Mutations on a three-helix minibinder against the NamZ C-terminal domain

The most distinctive residue at this site is a tryptophan on a target helix, a broad aromatic surface that still has a polar edge. Near it lie a lysine, an aspartate and a tyrosine, so a binder helix crossing here meets both greasy and charged chemistry. The target is the C-terminal domain of the bacterial peptidoglycan beta-N-acetylmuramidase NamZ, from an enzyme family that helps break down cell-wall peptidoglycan.

Target sequence: MGSIYWYASTCYFEGTALSEGRGTEKPFQIFGHPDLPKNMYAFTPISRDGAKEPKLKDKLCYGWNISGDEAAIVQSIEEKGIQLDWLVEAYKLFPNKEQFFLKPKSGKPTDYFFNKLAGNDDLRQQLMAGKTATEIKANWQPDLQAFKKIRKKYLLYPDFE

Starting binder (65 residues, the first reference): GLNFAKFREFMMQELVKGKLTPEVKKLFFKYIKQMMKLSEDPESEKEYEKAKKLLKKILKLALKQ

Predicted complex (target, then binder):
């Protein structure tokens, strides 16, 4: 369940040069790259069922392991929502910014896989502009209010004040 | 336009607060699995359209009262 709970925060790494943890036991909870600082969490993606050719297969990567107790993960998400701090920090630490986002075969900026994960180009632009996770999420507030209105129709319990 | 990042934020908040009906929860997990499958073939229009259809189905259930 940890990979499902963390997916909304860490799925964006699939659109970057970093491993998102496919080829490990904890996809979306372990992420990194060979060019990140060597004092960070070390792991090596390998071929597995469901990830036969994982990104950076057989390469020693450095990054983060945010796996842990499920109740603690749920509590963190309940308190903070999805968390973009690791993505922002990975961009800052990555040596060659030009290579951070995986480029589409078409060469068209609108075809970045990162943008398909986000559903827009705004997140990529905000990351490149040096915005913090807090600043990025502040731009989401109007759309979050629209989604909150929708929940009254699909939830067992009404939204209370 | 539909912002996938904002949608996932909202749905994850509702999931951890226990506020999704069983039907909506099932569809949200299917959507996550489809997005994970898309990563195995990022250029696939077919798999991307499947993810968009699941998202639209969740939203359509939200708009039907």
């Amino acid at each position: 369940m940890g990979s499902i709970y963390w997916y909304a925060s860490t799925c964006y790494f699939e659109g970057t040069a970093l491993s998102e943890g496919r080829g490990t036991e904890k996809p979306f909870q372990i992420f990194g790259h060979p060019d990140l600082p060597k004092n960070m969490y070390a792991f090596t993606p390998i071929s597995r069922d469901g990830a036969k050719e994982p990104k950076l297969k057989d390469k020693l990567c450095y990054g983060w392991n945010i796996s842990g107790d499920e109740a603690a993960i749920v509590q963190s998400i309940e308190e903070k929502g999805i968390q973009l701090d690791w993505l922002v920090e990975a961009y800052k630490l990555f040596p060659n910014k030009e290579q951070f986002f995986l480029k589409p075969k078409s060469g068209k900026p609108t075809d970045y896989f990162f943008n398909k994960l986000a559903g827009n180009d705004d997140l990529r632009q905000q990351l490149m502009a040096g915005k913090t996770a807090t600043e990025i999420k502040a731009n989401w507030q109007p759309d979050l209010q629209a989604f909150k209105k929708i929940r009254k129709k699909y939830l067992l319990y009404p939204d209370f004040e | 336009g539909l912002n996938f990042a904002k949608f996932r934020e909202f749905m994850m908040q509702e999931l951890v607060k226990g506020k999704l009906t069983p039907e909506v929860k099932k569809l949200f997990f299917k959507y996550i699995k489809q997005m994970m499958k898309l990563s195995e073939d990022p250029e696939s229009e077919k798999e991307y359209e499947k993810a968009k259809k699941l998202l639209k189905k969740i939203l359509k259930l939200a708009l039907k009262q």

That tryptophan is target W140. Binder helix 1 runs past it, with A5 and K6 against the ring, E9 paired with target K137, and R8 reaching target Y12. Binder helix 2 covers target Y7 and F28, and the loop after it meets target F113, K116 and K105. All structures here are computed, and every effect described is a model's score of a predicted interface, not a laboratory measurement. Each mutant is compared with the reference, meaning the best design so far.

1. The first mutant is E9W, in helix 1. In the reference, E9 makes a salt bridge with target K137, hydrogen-bonds to the backbone of I82, and rests on G81 and I82. The modelled interface deteriorates, so E9 stays. The new W9 lies against I82, K137 and W140, but the salt bridge and the hydrogen bond are gone. The likely reason is that a neutral ring can't replace a negative charge facing a lysine.

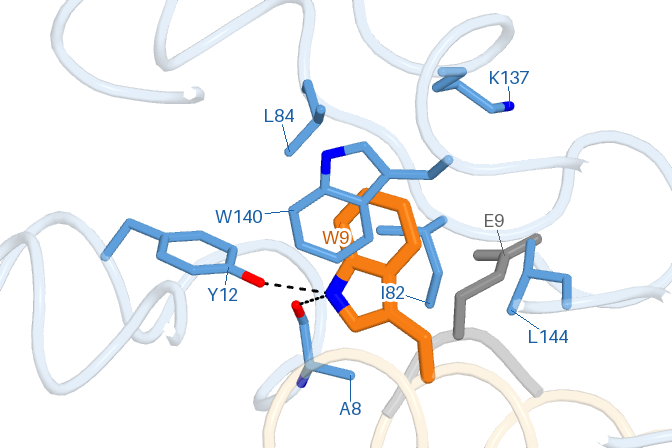
Close-up of E9W near target I82, K137 and W140, with the old side chain in gray, the new one in orange and the target's residues in blue. Dashes in these pictures mark polar contacts in a single prediction; the discussion ignores those that don't recur across predictions.

2. Next is I32V, in the middle of helix 2, where I32 packs against target Y7. This mutant ranks lower than the reference and is not carried forward. V32 still touches Y7 and no other contact changes. Valine is one carbon smaller, so it probably fills the space beside the tyrosine less well.

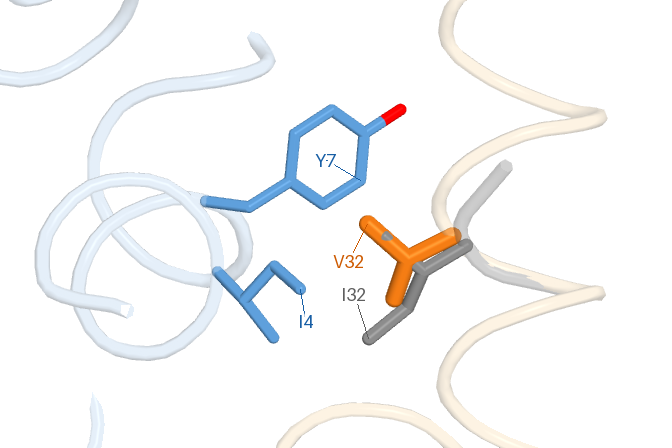
Close-up of I32V beside target I4 and Y7.

3. A5W puts a large aromatic near the start of helix 1. A5 sits on target W140, and its backbone pairs with the backbone of A118. With the mutation, the modelled interface deteriorates, and alanine is kept. W5 holds the backbone pairing and gains contact with Y12 and A118 while staying on W140. More contact without a better rank suggests that the bulk is costly to fit here, though the contacts alone don't prove it.

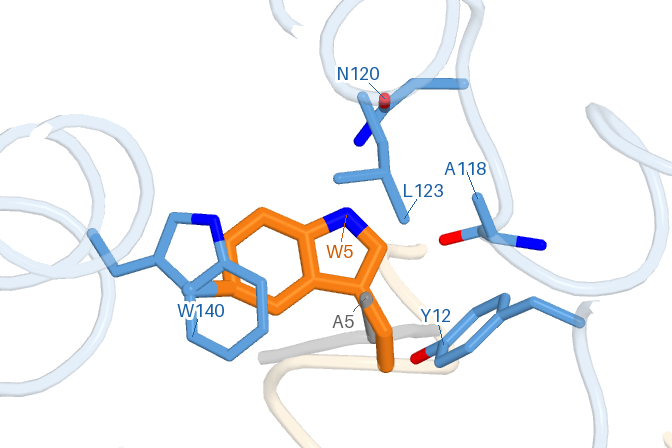
Close-up of A5W with target Y12, A118 and W140 among the residues drawn.

4. M36Y changes helix 2 where M36 packs on target Y7 and F28 and its backbone hydrogen-bonds to R22. The mutant ranks lower, and the reference is unchanged. Y36 keeps the backbone hydrogen bond and the contact with F28, and adds packing on R22, but it leaves Y7. A plausible reading is that the rigid ring covers Y7 less well than the flexible methionine.

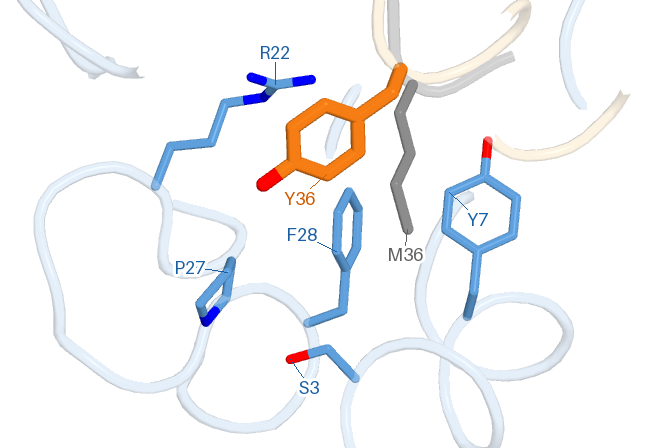
Close-up of M36Y near target Y7, R22 and F28.

5. V24D lies in helix 2 at a position with no steady contact to the target. The modelled interface deteriorates all the same, and V24 stays. D24 doesn't reach the target either, while binder L59, A62 and L63 in helix 3 pick up contacts with R151 and L155. Nothing in these contacts explains the drop.

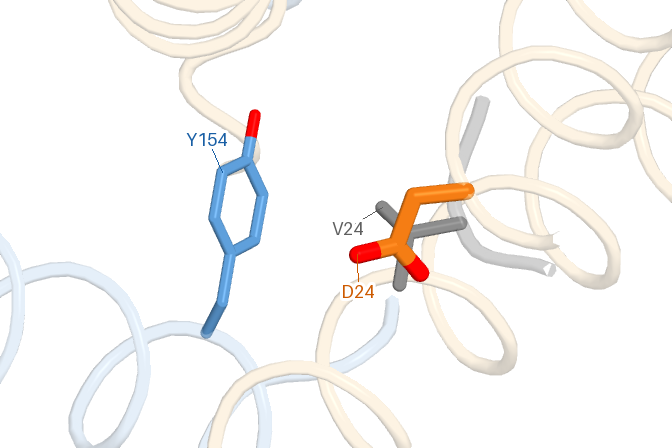
Close-up of V24D, with target Y154 drawn.

6. R8S shortens a long, charged side chain in helix 1. R8 packs on target Y7 and A8, and hydrogen-bonds to Y12 and to the backbone of L117. The mutant ranks lower than the reference, so arginine remains. S8 makes only marginal contact with A8 and I82, and both hydrogen bonds vanish. Serine is probably too short to do arginine's work.

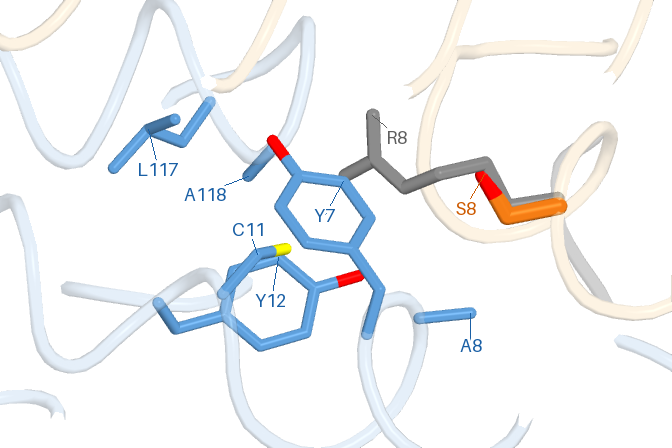
Close-up of R8S with target Y7, A8, Y12 and L117 among the residues drawn.

7. N3S is in the loop just before helix 1, where N3 hydrogen-bonds to target N120. Here the modelled interface improves, and the mutant becomes the new reference. S3 gives up that hydrogen bond and settles on G119. Around it, binder L2 now meets F147, A5 touches A118 and M12 reaches I77, while F7 leaves F147 and V16 leaves Y5. The smaller serine may let the chain sit more comfortably against G119, but several contacts move at once.

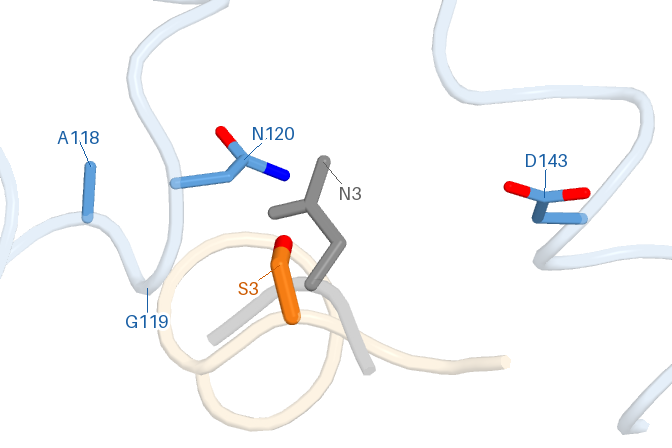
Close-up of N3S near target A118, G119 and N120.

8. K6Q, in helix 1, removes a positive charge. K6 packs on target W140 and D143 and forms a salt bridge with D143. The rank is essentially unchanged, so the reference stays as it is. Q6 hydrogen-bonds to D143 and to the backbone of W140, and also packs on W140 and L144. Those polar contacts plausibly make up for the lost charge pair.

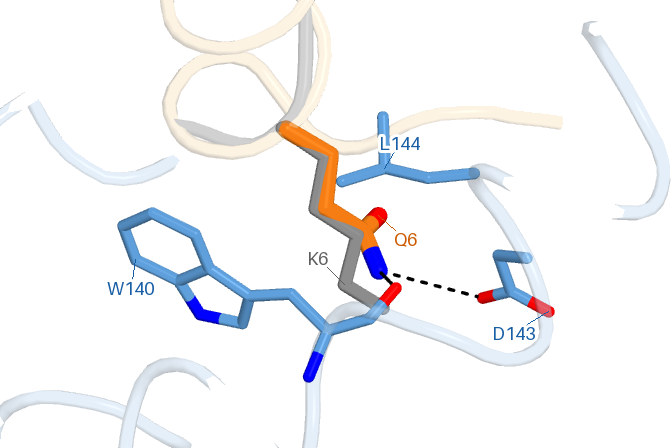
Close-up of K6Q with target W140, D143 and L144.

9. I32V comes up again, now in the reference that carries S3. I32 still packs on target Y7, as it did before. Again the mutant ranks lower, and isoleucine is retained. V32 touches the same tyrosine, with no other contact altered. The shorter side chain again looks like the simplest explanation, and the S3 background doesn't rescue it.

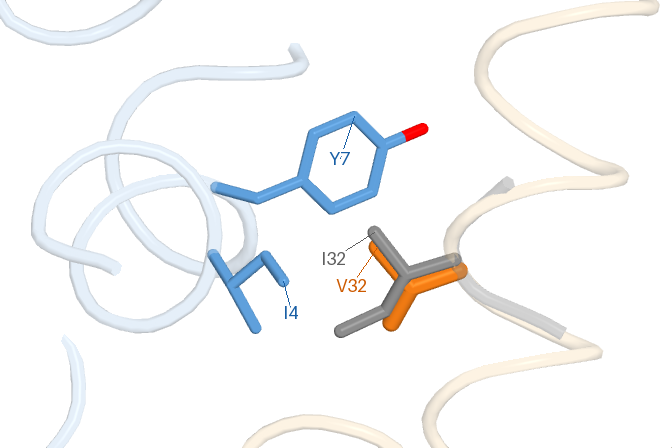
Close-up of I32V in the S3 background, beside target I4 and Y7.

10. E9F returns to the position facing target K137. In the current reference, E9 keeps its salt bridge with K137 and its hydrogen bond to the backbone of I82, and packs on I82 and W140. The modelled interface deteriorates, and the glutamate stays. F9 spreads over I82, K137, W140 and L144, yet both polar links are lost. As with tryptophan, added aromatic contact doesn't seem to pay for the missing charge.

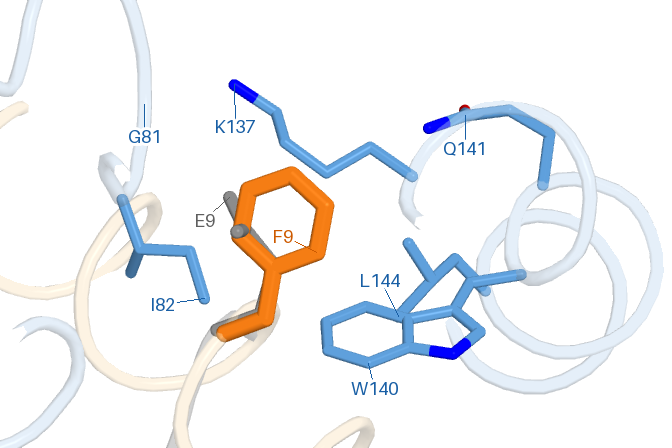
Close-up of E9F near target I82, K137, W140 and L144.

11. R8M keeps a long side chain but drops the charge. R8 packs on target Y7 and A8, with hydrogen bonds to Y12 and to the backbone of L117. This mutant ranks far lower, and R8 is kept. M8 still packs on Y7 and A8 but makes neither hydrogen bond, and binder M12 also loses I77 and I82. Since the packing at position 8 survives, the missing polar contacts are the likelier problem.

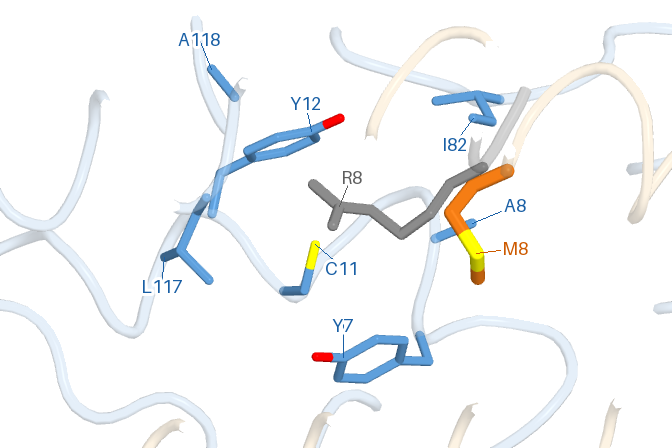
Close-up of R8M with target Y7, A8, Y12 and L117 among the residues drawn.

12. E9L places a compact greasy side chain opposite target K137, where E9 forms the salt bridge, hydrogen-bonds to the backbone of I82, and packs on I82 and W140. The modelled interface deteriorates sharply, so the mutation is dropped. L9 packs on I82, W140 and L144 but has nothing to offer the lysine's charge. That loss is shared with both aromatic mutants at this position.

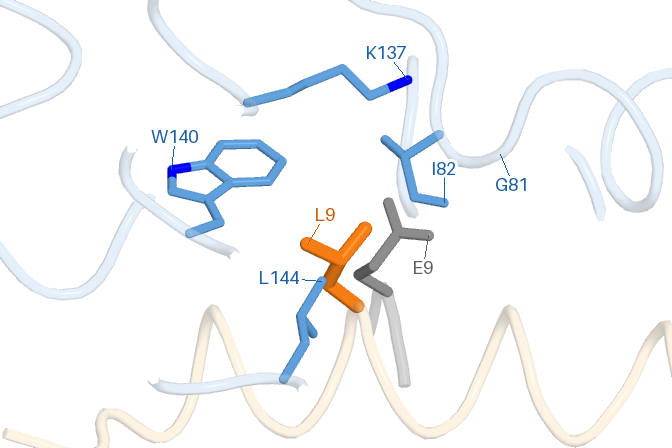
Close-up of E9L near target I82, K137, W140 and L144.

13. S3Y puts a large aromatic in the loop before helix 1, where S3 rests on target G119. The mutant ranks level with the reference, which is therefore unchanged. The predicted pose shifts: Y3 now packs on F113, K116 and L117, while binder F4 and A5 lose their backbone pairing with A118. New contacts and lost ones may roughly cancel, but with the whole binder moved, this says little about position 3 alone.

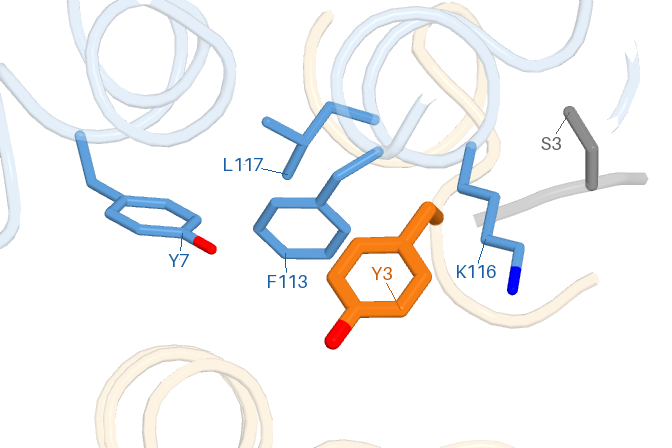
Close-up of S3Y near target F113, K116 and L117, with the old binder laid onto the new pose.

14. L2R changes the loop residue beside S3. L2 packs on target F147, an aromatic surface. With arginine there, the modelled interface deteriorates, and L2 remains. R2 hardly reaches F147, and binder E9 loses its hydrogen bond to the backbone of I82, with M12 leaving I77 and L59 leaving F147. A charged side chain is probably a poor substitute for leucine against a greasy ring.

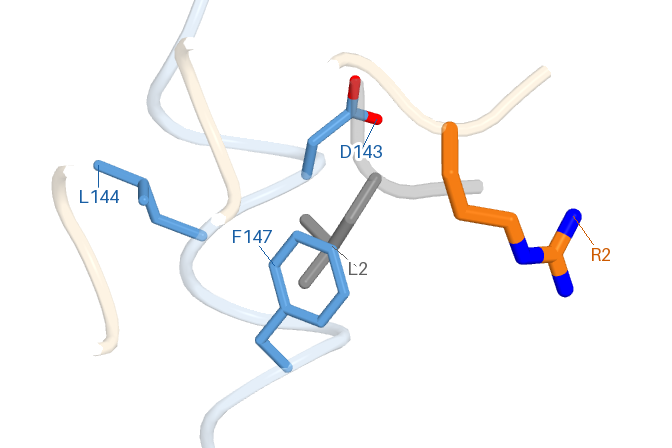
Close-up of L2R near target D143, L144 and F147.

15. M35Y is in helix 2, where M35 packs on target Y7 and L117. The mutant ranks lower, so methionine stays. Y35 keeps both contacts and adds a hydrogen bond to the backbone of K116. Elsewhere, however, binder R8 loses its packing on Y7 and its hydrogen bond to Y12, and E45 sits close to the like-charged D111. The larger ring may disturb its neighbors, which would offset the local gain.

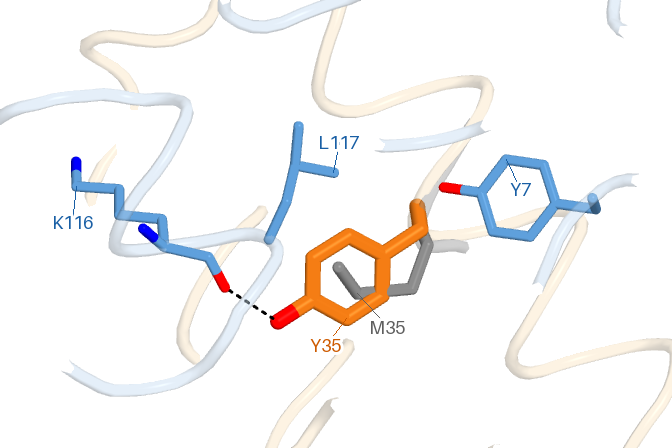
Close-up of M35Y with target Y7, K116 and L117.

16. F29L trims an aromatic near the start of helix 2. F29 packs on target M1 and I4. The mutant ranks far lower, and the phenylalanine is kept. L29 only grazes I4 and loses M1, and binder M12 drops I77 and I82. Leucine is smaller than phenylalanine and probably leaves this greasy patch poorly covered.

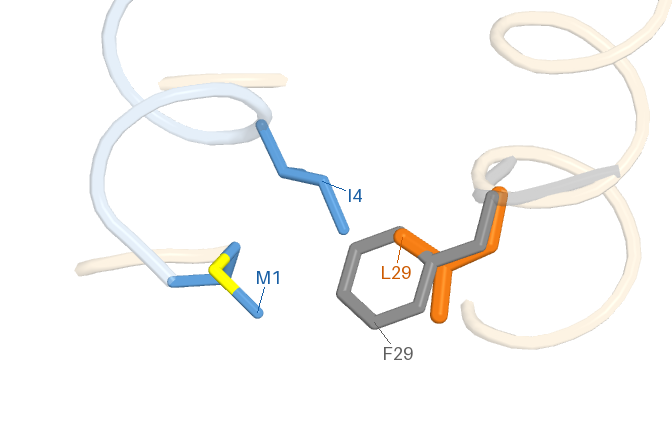
Close-up of F29L near target M1 and I4.

17. A5S adds a single hydroxyl in helix 1. A5 packs on target A118 and W140, and its backbone pairs with that of A118. The modelled interface improves, and S5 joins S3 in the new reference. S5 stays on W140, keeps the backbone pairing, and adds hydrogen bonds to Y12 and to the backbone of A118. A small polar side chain seems to satisfy groups that alanine leaves unpaired, without tryptophan's bulk.

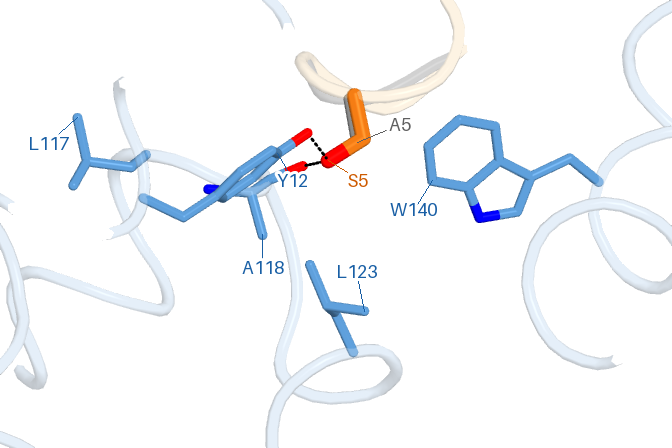
Close-up of A5S with target Y12, A118 and W140 among the residues drawn.

18. R8N tries a short polar side chain at position 8. In the present reference, R8 packs on target A8 and hydrogen-bonds to Y12 and to the backbone of L117. The mutant ranks lower, leaving the reference as it was. N8 makes only glancing contact with A8 and Y12, and binder S5 loses its hydrogen bond to Y12. Asparagine is polar but probably too short.

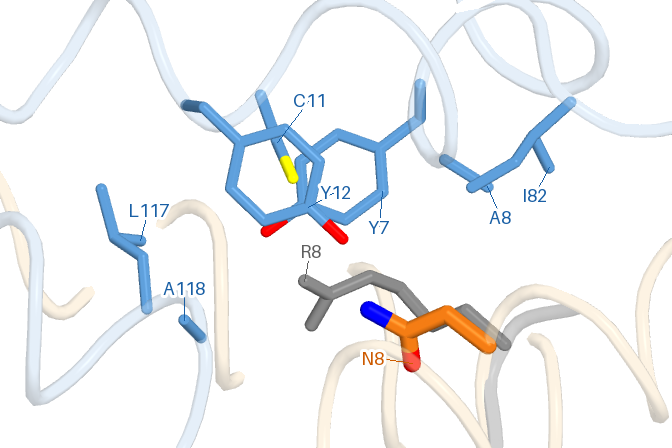
Close-up of R8N with target Y7, A8, Y12 and L117 among the residues drawn.

19. F10Y adds a hydroxyl to an aromatic in helix 1 that packs on target F147. There is no real change in rank, so F10 stays. Y10 remains on F147, touches K148 and R151, and hydrogen-bonds to R151. The extra hydrogen bond brings no predicted gain, and the contacts don't show why.

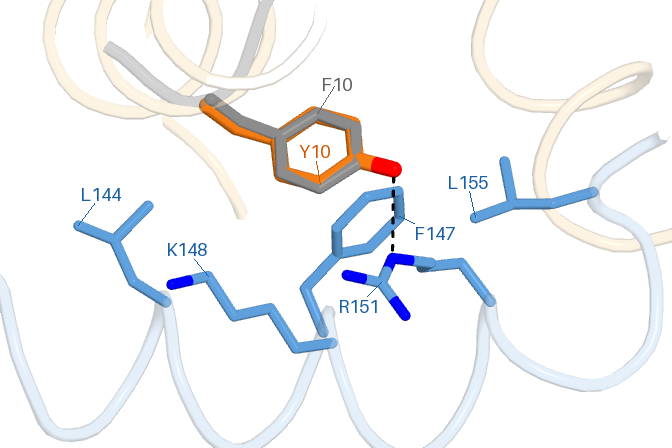
Close-up of F10Y near target F147, K148 and R151.

The best design overall is therefore the starting binder with N3S/A5S, and it ranks far higher than the start.

Final binder: GLSFSKFREFMMQELVKGKLTPEVKKLFFKYIKQMMKLSEDPESEKEYEKAKKLLKKILKLALKQ

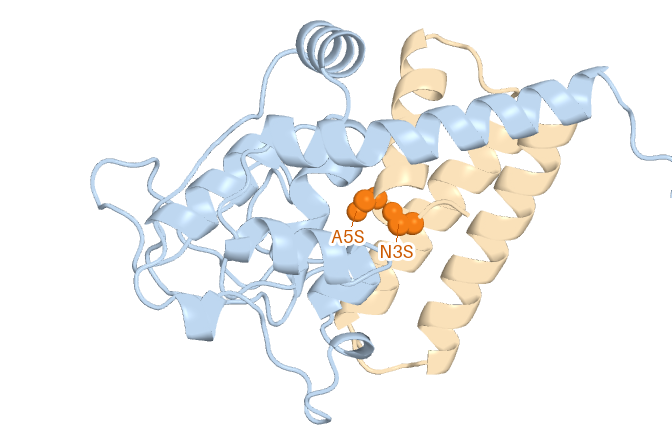
The whole final complex, with the target in pale blue, the binder in pale orange and the side chains that differ from the start as orange spheres.

What this target wants, as far as the predictions go, is a first helix with polar side chains in exact places and a second helix that is snugly greasy. Position 8 favors arginine: serine, asparagine and methionine all lose its hydrogen bonds to target Y12 and L117, and all rank lower. Position 9 favors glutamate opposite K137, since tryptophan, phenylalanine and leucine each gain greasy contact yet fall behind. Position 5 favors something small and polar, with serine above alanine and tryptophan below it. Position 6 is more forgiving, as lysine and glutamine both find partners around W140 and D143.

At position 3, serine is predicted to beat asparagine, but tyrosine ties with serine in a shifted pose, so small size is not a firm rule. Position 2 favors leucine over arginine against F147, while position 10 accepts phenylalanine or tyrosine.

In helix 2, the predictions favor the original greasy residues: F29 over leucine near I4, I32 over valine on Y7, and methionine over tyrosine at both 35 and 36. V24 also ranks above aspartate, for reasons the contacts don't show. The things to avoid are trading R8 or E9 for greasy bulk, trimming side chains that fill the patch around I4 and Y7, and counting an added contact as a gain in itself. The loop residues P42 and E43, which meet F113, K116 and K105, also help form the modelled interface, but no mutation here tests them. Whether any of these designs binds in reality remains unknown.